The target was a Bacillota protein containing a cro/C1-type helix-turn-helix (HTH) domain.

Target sequence: MKTITQELLDGLKNADDIKAFLDLHEQDFLSQSLIDYLNELMNEKNITVAQVAKNSGIGEYVYKIFNGERNAKRDTLVAISFGMHLTFEETQLLLRIAKFAILDSRDRRDGIIIYALTHGLSIFECDDLLNNDNLITLV

Starting 76-residue minibinder: SRAALEALDEALERQLQVVQVARHETEDEADDLEEAGELDDEIEEALEEIIQELHGQRFALRRRIERVEREIRALQ

This is the structural model for those sequences.
């Protein structure tokens, strides 16, 4: 099976209109940068994808993100941040790499997420806080 | 017994895993149908009902797991 990187390289070699190709595949380029950062973090923190699956609240679905089969949504990346025990700063960089809005302390929902991350709460504890405040849960 | 509670905890965790995966896969199915222009109102409503049911099951399983794990700790 070809990686997303190999597929993009093959497509670039055959593209007739570079701007149209790049625009069409913009999300694929962002996904590869994101997966690279996620793998770097796992290596630095000595954690496995299986541990992320267990702790992120999305289970083995996380493998679809790491193998490039699906592009992570913003809430999925936040859930993965909990599963990897990322710091607030690491989470903000992850969201920035993926071109999502970073967590904003002025936003009520994001404020609860920031509180949960910085106090070492689990994804499930964070979702309890969100649910109790009648906000959409992360997972 | 402790062994029985640990086996129950493992079974509940496996069920939670299945529910978590199923929910996200159902969301992916809805996304795929929408991208294909095949997500009509009836299908969308049915998929949303499934997602809401799985969401409720996740909360219920999480509460059961928390109770079982408290009982295990009480035997320490």
């Amino acid at each position: 099976m070809k990686t997303i990187t190999q597929e993009l390289l093959d497509g670039l070699k055959n593209a007739d209109d570079i701007k149209a190709f790049l625009d069409l595949h913009e999300q694929d380029f962002l996904s590869q940068s994101l997966i690279d950062y996620l793998n770097e973090l796992m290596n630095e923190k000595n954690i496995t994808v299986a541990q992320v699956a267990k702790n992120s609240g999305i289970g083995e679905y996380v493998y679809k993100i790491f193998n490039g089969e699906r592009n992570a949504k913003r809430d999925t990346l936040v859930a993965i941040s909990f599963g990897m025990h990322l710091t607030f700063e690491e989470t903000q960089l992850l969201l920035r790499i993926a071109k999502f809005a970073i967590l904003d302390s002025r936003d009520r929902r994001d404020g609860i997420i920031i509180y949960a991350l910085t106090h070492g709460l689990s994804i499930f504890e964070c979702d309890d806080l969100l649910n109790n405040d009648n906000l959409i849960t992360l997972v | 017994s402790r062994a029985a509670l640990e086996a129950l905890d493992e079974a509940l965790e496996r069920q939670l895993q299945v529910v978590q995966v199923a929910r996200h896969e159902t969301e992916d199915e809805a996304d795929d149908l929408e991208e294909a222009g095949e997500l009509d109102d009836e299908i969308e409503e049915a998929l949303e009902e499934i997602i809401q049911e799985l969401h409720g099951q996740r909360f219920a399983l999480r509460r059961r797991i928390e109770r079982v794990e408290r009982e295990i700790r009480a035997l320490q």

The site had two parts. Binder helix 1 lay along the target's G57–I58–G59 loop, helical residues E60, Y61 and K64, and loop residues R70 and K73. Binder helix 2 faced the target helix carrying F124, D127, D128 and N131, and the tail containing T137 and V139. All structures and binding outcomes here were computed, with no affinity measurements behind them. Each candidate was made from, and compared with, the best design so far, called the working design.

The first candidate combined F59->Y and R63->Y in helix 2 and was a poorer predicted binder. Binder F59 had rested against target N131, and R63 had formed a salt bridge with target D128. Neither tyrosine kept a stable contact. Removing a positive charge beside an acidic surface was a plausible cost, although the two substitutions could not be separated.

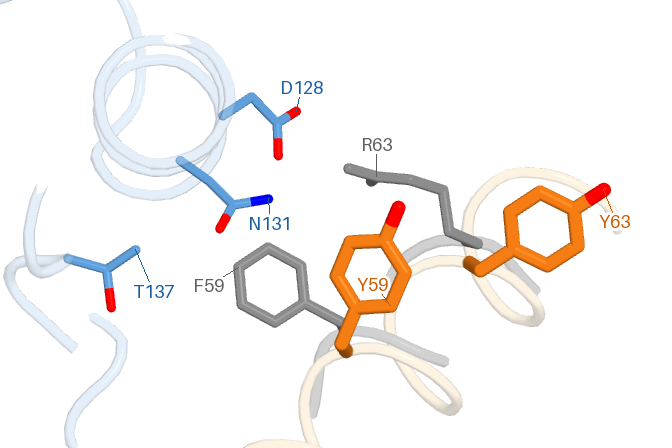
F59->Y and R63->Y near target D128, N131 and T137, with old side chains in gray, new ones in orange and target residues in blue. Throughout, dashed lines are the polar contacts of just the one model drawn; the text counts only contacts that most of the models share.

Q17->E with E25->Q, both in helix 1, was far less likely to bind, by the model. Binder Q17 had packed against target G59 and E60 and hydrogen-bonded to the E60 backbone, while E25 had paired with target K64. The candidate could not be placed reliably. It may have suffered both from an acid next to E60 and from the missing charge opposite K64.

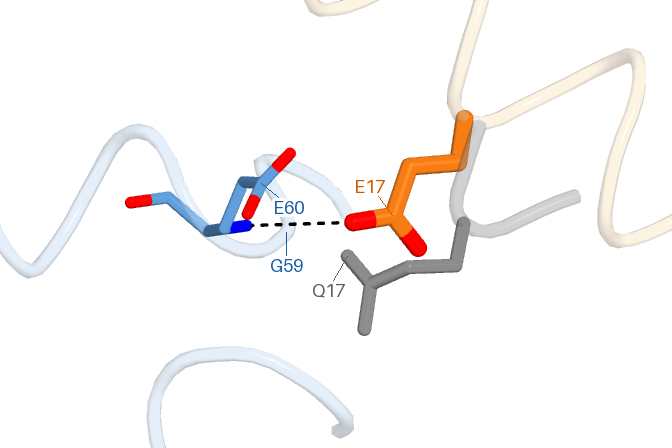
Q17->E beside target G59 and E60.

E25->P alone was predicted to be severely damaging. The acid that had paired with target K64 was gone, and no dependable binding mode emerged. Proline also lacks the backbone NH needed for helical hydrogen bonding, so it may have distorted helix 1 within the stretch that faced the target.

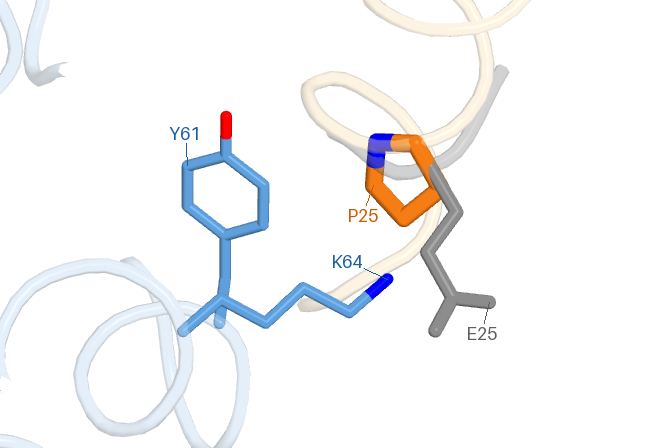
E25->P near target Y61 and K64.

R23->Y, in helix 1, was predicted to be tolerated, leaving the ranking about level. The arginine had touched target V139 and hydrogen-bonded to its backbone, whereas tyrosine found no lasting partner. The binder shifted, and its Q17 and Q20 lost some of their hold on the target's glycine-containing loop. New contacts may have compensated: binder E27 with target K73, D28 with K64, and H55 with the T137 backbone. The working design was kept.

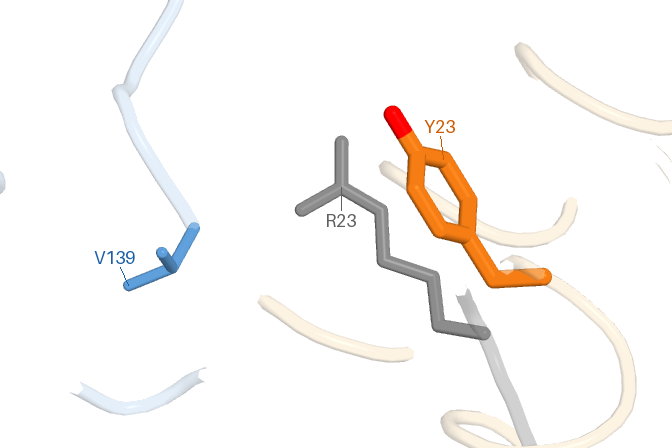
R23->Y next to target V139.

E25->A was inferior by the score. Alanine could not replace the salt bridge to target K64 and made no persistent contact. Because alanine suits helices well, the result suggested that the charge pair itself mattered, and that the larger penalty for proline included a cost to the backbone.

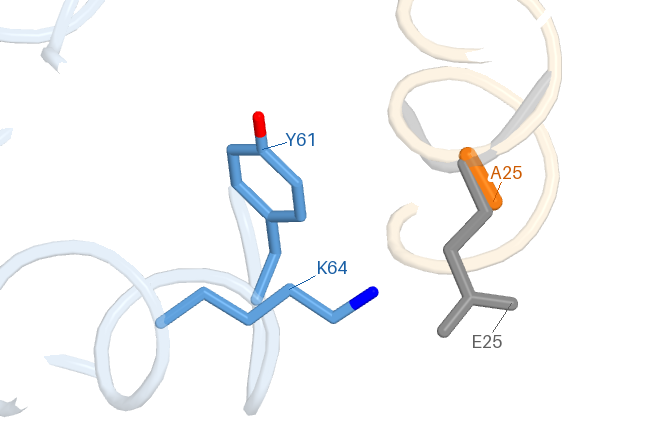
E25->A near target Y61 and K64.

H55->A with R63->F, in helix 2, gave a much poorer predicted binder. Binder H55 had leaned on target T137, and R63 had paired with D128, but the candidate's position on the target was too uncertain to assign new contacts. Shortening one side chain and putting an uncharged ring opposite an aspartate could each have contributed.

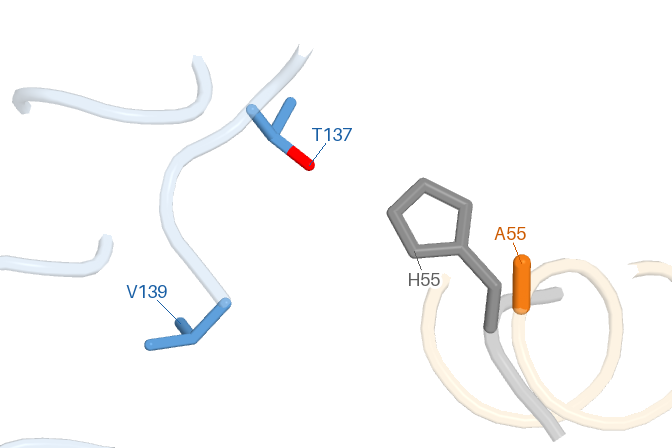
H55->A beside target T137 and V139.

H24->Q, in helix 1, was predicted to be advantageous and entered the working design. Glutamine packed against target I58 and Y61, just as histidine had, and binder E27 gained a salt bridge to target K73. The flexible amide may have fitted this surface more easily than the ring, though the unchanged partners at position 24 did not explain the gain.

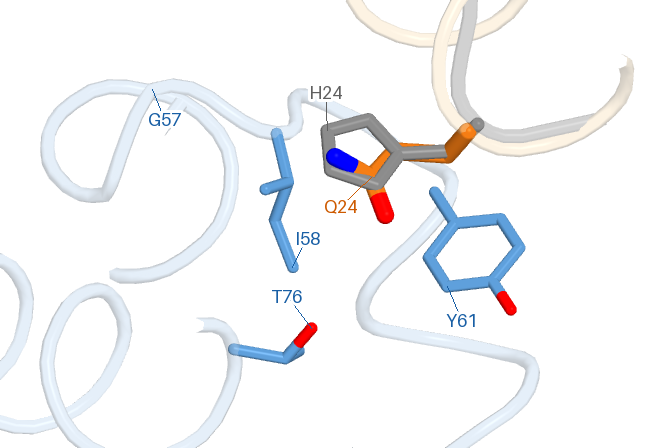
H24->Q among target G57, I58, Y61 and T76.

Q17->N with H55->L was superior by the score, and both substitutions were carried forward. In helix 1, the shorter asparagine gave up packing on target G59 but kept its packing and backbone hydrogen bond with E60, and added a bond to the E60 side chain. In helix 2, leucine left target T137 and only grazed V139.

Elsewhere, binder V21 reached target Y61, R58 bonded to the V139 backbone, and E66 was no longer close to the like-charged D128. Binder L16 and F59 lost their contacts with target F124 and N131, respectively. The fuller engagement of E60 was a plausible benefit, but neither substitution was tested alone.

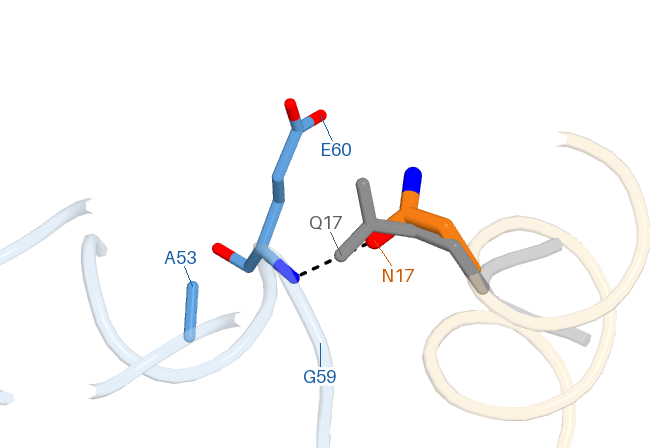
Q17->N near target A53, G59 and E60.

The pair R23->W and L55->V was predicted to be very harmful. Tryptophan still lay against target V139 but lacked the arginine's backbone hydrogen bond, and valine lost leucine's marginal touch on the same residue. Binder Q24 also came away from target I58, and the bridge from R58 to target D127 broke. Since tyrosine had been tolerated at position 23, the missing hydrogen bond seemed an insufficient explanation. Tryptophan's bulk or valine's weaker helix preference may have contributed.

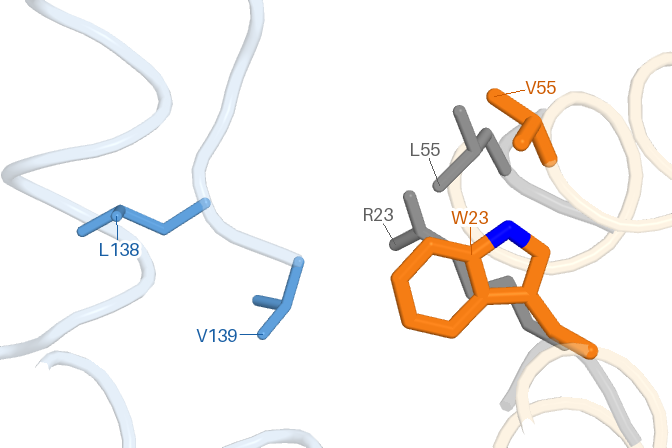
R23->W and L55->V beside target L138 and V139.

With V21->L and R58->Y, the design was much less likely to bind, by the model. Binder V21 had sat against target E60 and Y61, which the larger leucine scarcely reached. R58 had linked target D127 and V139 through a salt bridge, a backbone hydrogen bond and packing, whereas tyrosine merely brushed V139. Binder Q24 gained a bond to the target I58 backbone, but N17 lost its hold on E60. Both helices thus appeared less well seated.

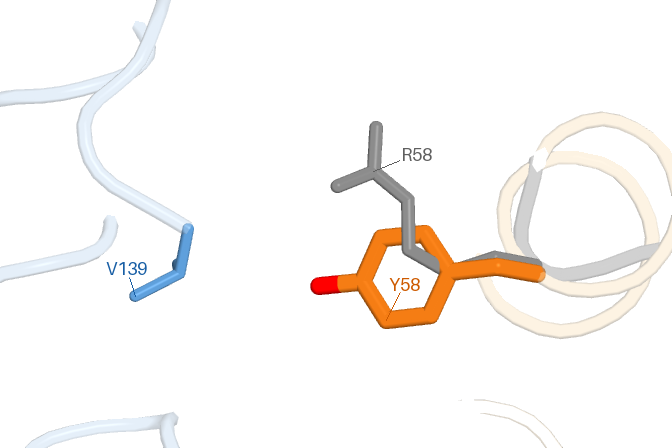
R58->Y near target V139, with the old binder laid onto the new pose.

E13->D with E27->Q, in helix 1, was predicted to be harmless but no improvement, and was not retained. Aspartate formed a salt bridge with target K54, which E13 had hardly contacted, while glutamine gave up the bridge to target K73. Binder R23 also left target V139, and R58 lost its pairing with D127. The new bridge may have offset these losses.

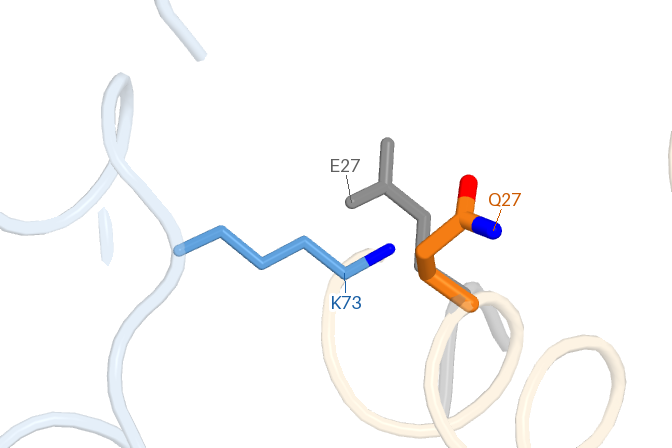
E27->Q beside target K73.

Q20->I with the reversion Q24->H was far inferior by the score. Binder Q20 had hydrogen-bonded to the backbone of target G57 and G59. Isoleucine still packed on G57 and I58, but its hydrocarbon side chain could not make those bonds. Histidine kept the contacts with target I58 and Y61, while the bridge from binder E27 to K73 and the bond from R23 to V139 disappeared. As histidine had already ranked below glutamine, both substitutions probably contributed.

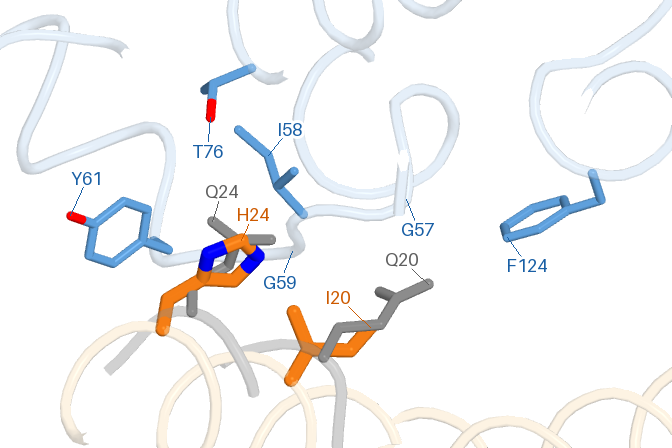
Q20->I and Q24->H among target G57, I58, G59, Y61, T76 and F124.

Q20->Y alone produced a poorer predicted binder. The ring covered target G57, I58 and G59 and extended to F124, but the backbone hydrogen bonds were lost. Binder R23 also separated from target V139, and R58 no longer paired with D127. Glycines leave the backbone accessible, and this loop appeared to favor an amide that could bond to it over a broader aromatic contact.

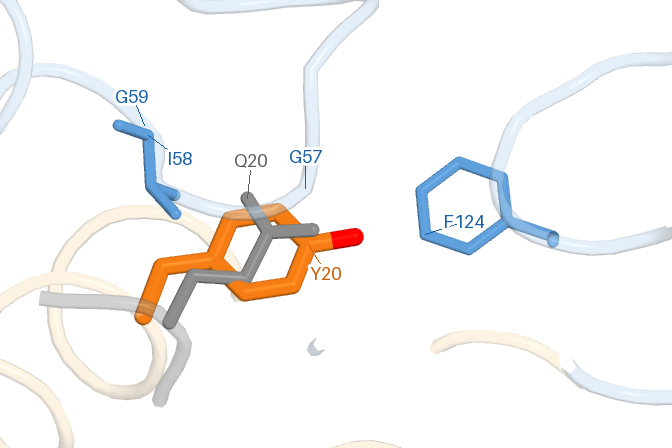
Q20->Y against target G57, I58, G59 and F124.

Q20->D together with R58->Q was predicted to be highly damaging. The model found no trustworthy arrangement to replace the bonds from binder Q20 to the target loop or from R58 to D127 and V139. Aspartate is shorter than glutamine and cannot donate hydrogen bonds when charged, and glutamine cannot form arginine's salt bridge, so either change could have undermined the interface.

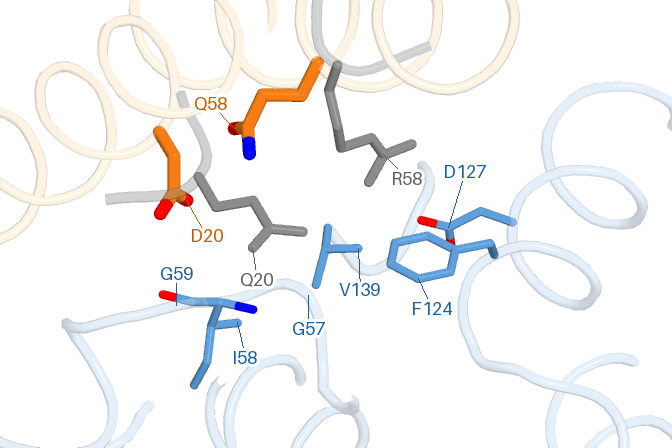
Q20->D and R58->Q with target G57, I58, G59, F124, D127 and V139.

D32->Q with R63->N made binding far less likely, by the model, and left the binder's placement unresolved. In helix 1, D32 had formed a salt bridge with target R70, whereas R63 in helix 2 no longer had a regular partner in the working design. This made the lost acid the more obvious suspect, although asparagine could also have weakened helix 2 or reduced its attraction to the acidic surface opposite.

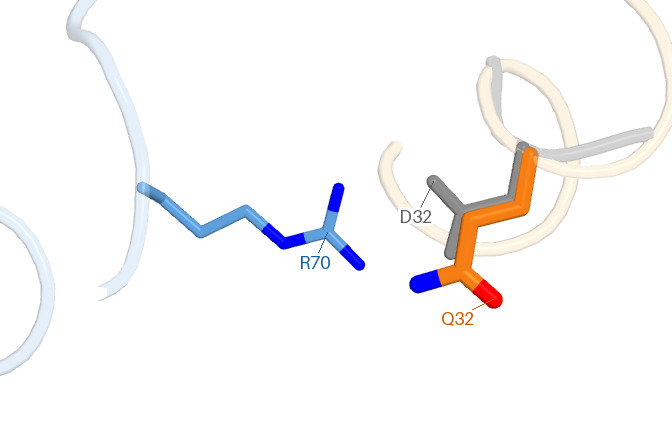
D32->Q near target R70, with the variant laid onto the earlier design's pose.

E27->K with R62->H was predicted to be helpful, and both substitutions were adopted. In helix 1, lysine gave up the salt bridge to target K73 and stayed at the fringe of that residue. In helix 2, histidine packed on target F124, as arginine had. New packing joined binder L16 to target F124, E25 to K64 and L55 to T137, while R23 lost its packing on V139 and R58 its bond to that residue's backbone. The compact ring may have let the helices settle more closely, but the credit could not be divided.

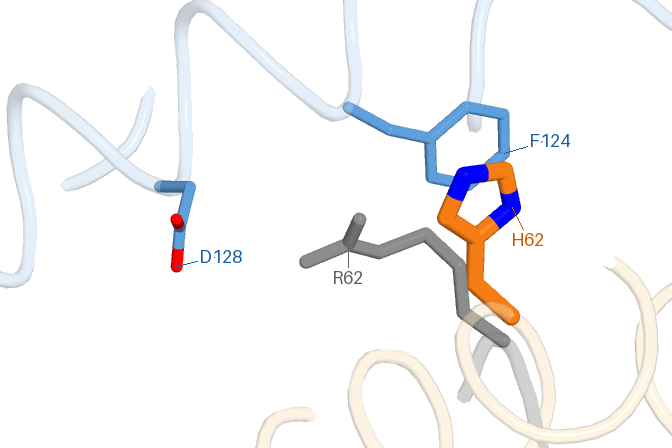
R62->H beside target F124 and D128.

This candidate was the best overall and a far better predicted binder than the starting design, with a confidently modelled interface. It carried Q17->N, H24->Q, E27->K, H55->L and R62->H.

Final sequence: SRAALEALDEALERQLNVVQVARQETKDEADDLEEAGELDDEIEEALEEIIQELLGQRFALHRRIERVEREIRALQ

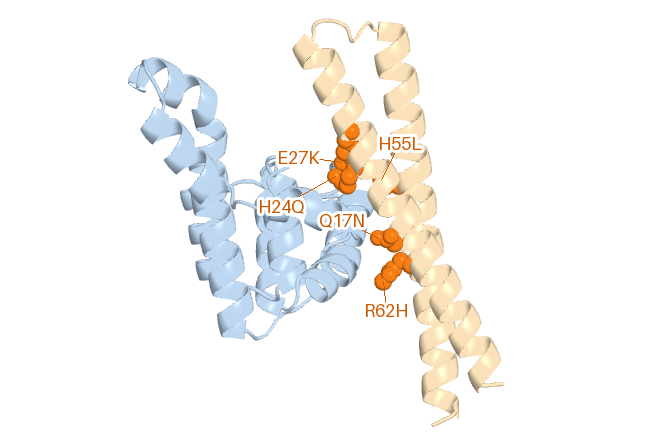
The final complex, with the target in pale blue, the binder in pale orange and side chains differing from the start as orange spheres.

Taken together, the predictions favored amides along binder helix 1: N17 bonding to target E60, Q20 bonding to the G57 and G59 backbone, and Q24 resting on I58 and Y61, with a compact V21 against E60 and Y61. Further along, they favored acids facing the target's basic residues, most directly shown for E25 opposite K64. Binder D28 and D32 paired with target R70, and D31 with K73, although D28 and D31 were never varied. An acid at position 27 was dispensable.

On helix 2, the favored design used R58 to pair with target D127 and L55 to pack on T137, while F59 lay across D127, D128, N131 and T137. Binder H62, R58 and helix 1 residue L16 gathered around target F124. Single substitutions argued against proline or alanine at position 25 and tyrosine at position 20. With less certainty, because they were tested in pairs, the predictions also disfavored acids at positions 17 and 20, isoleucine at 20, and removal of the charge at 32, 58 or 63.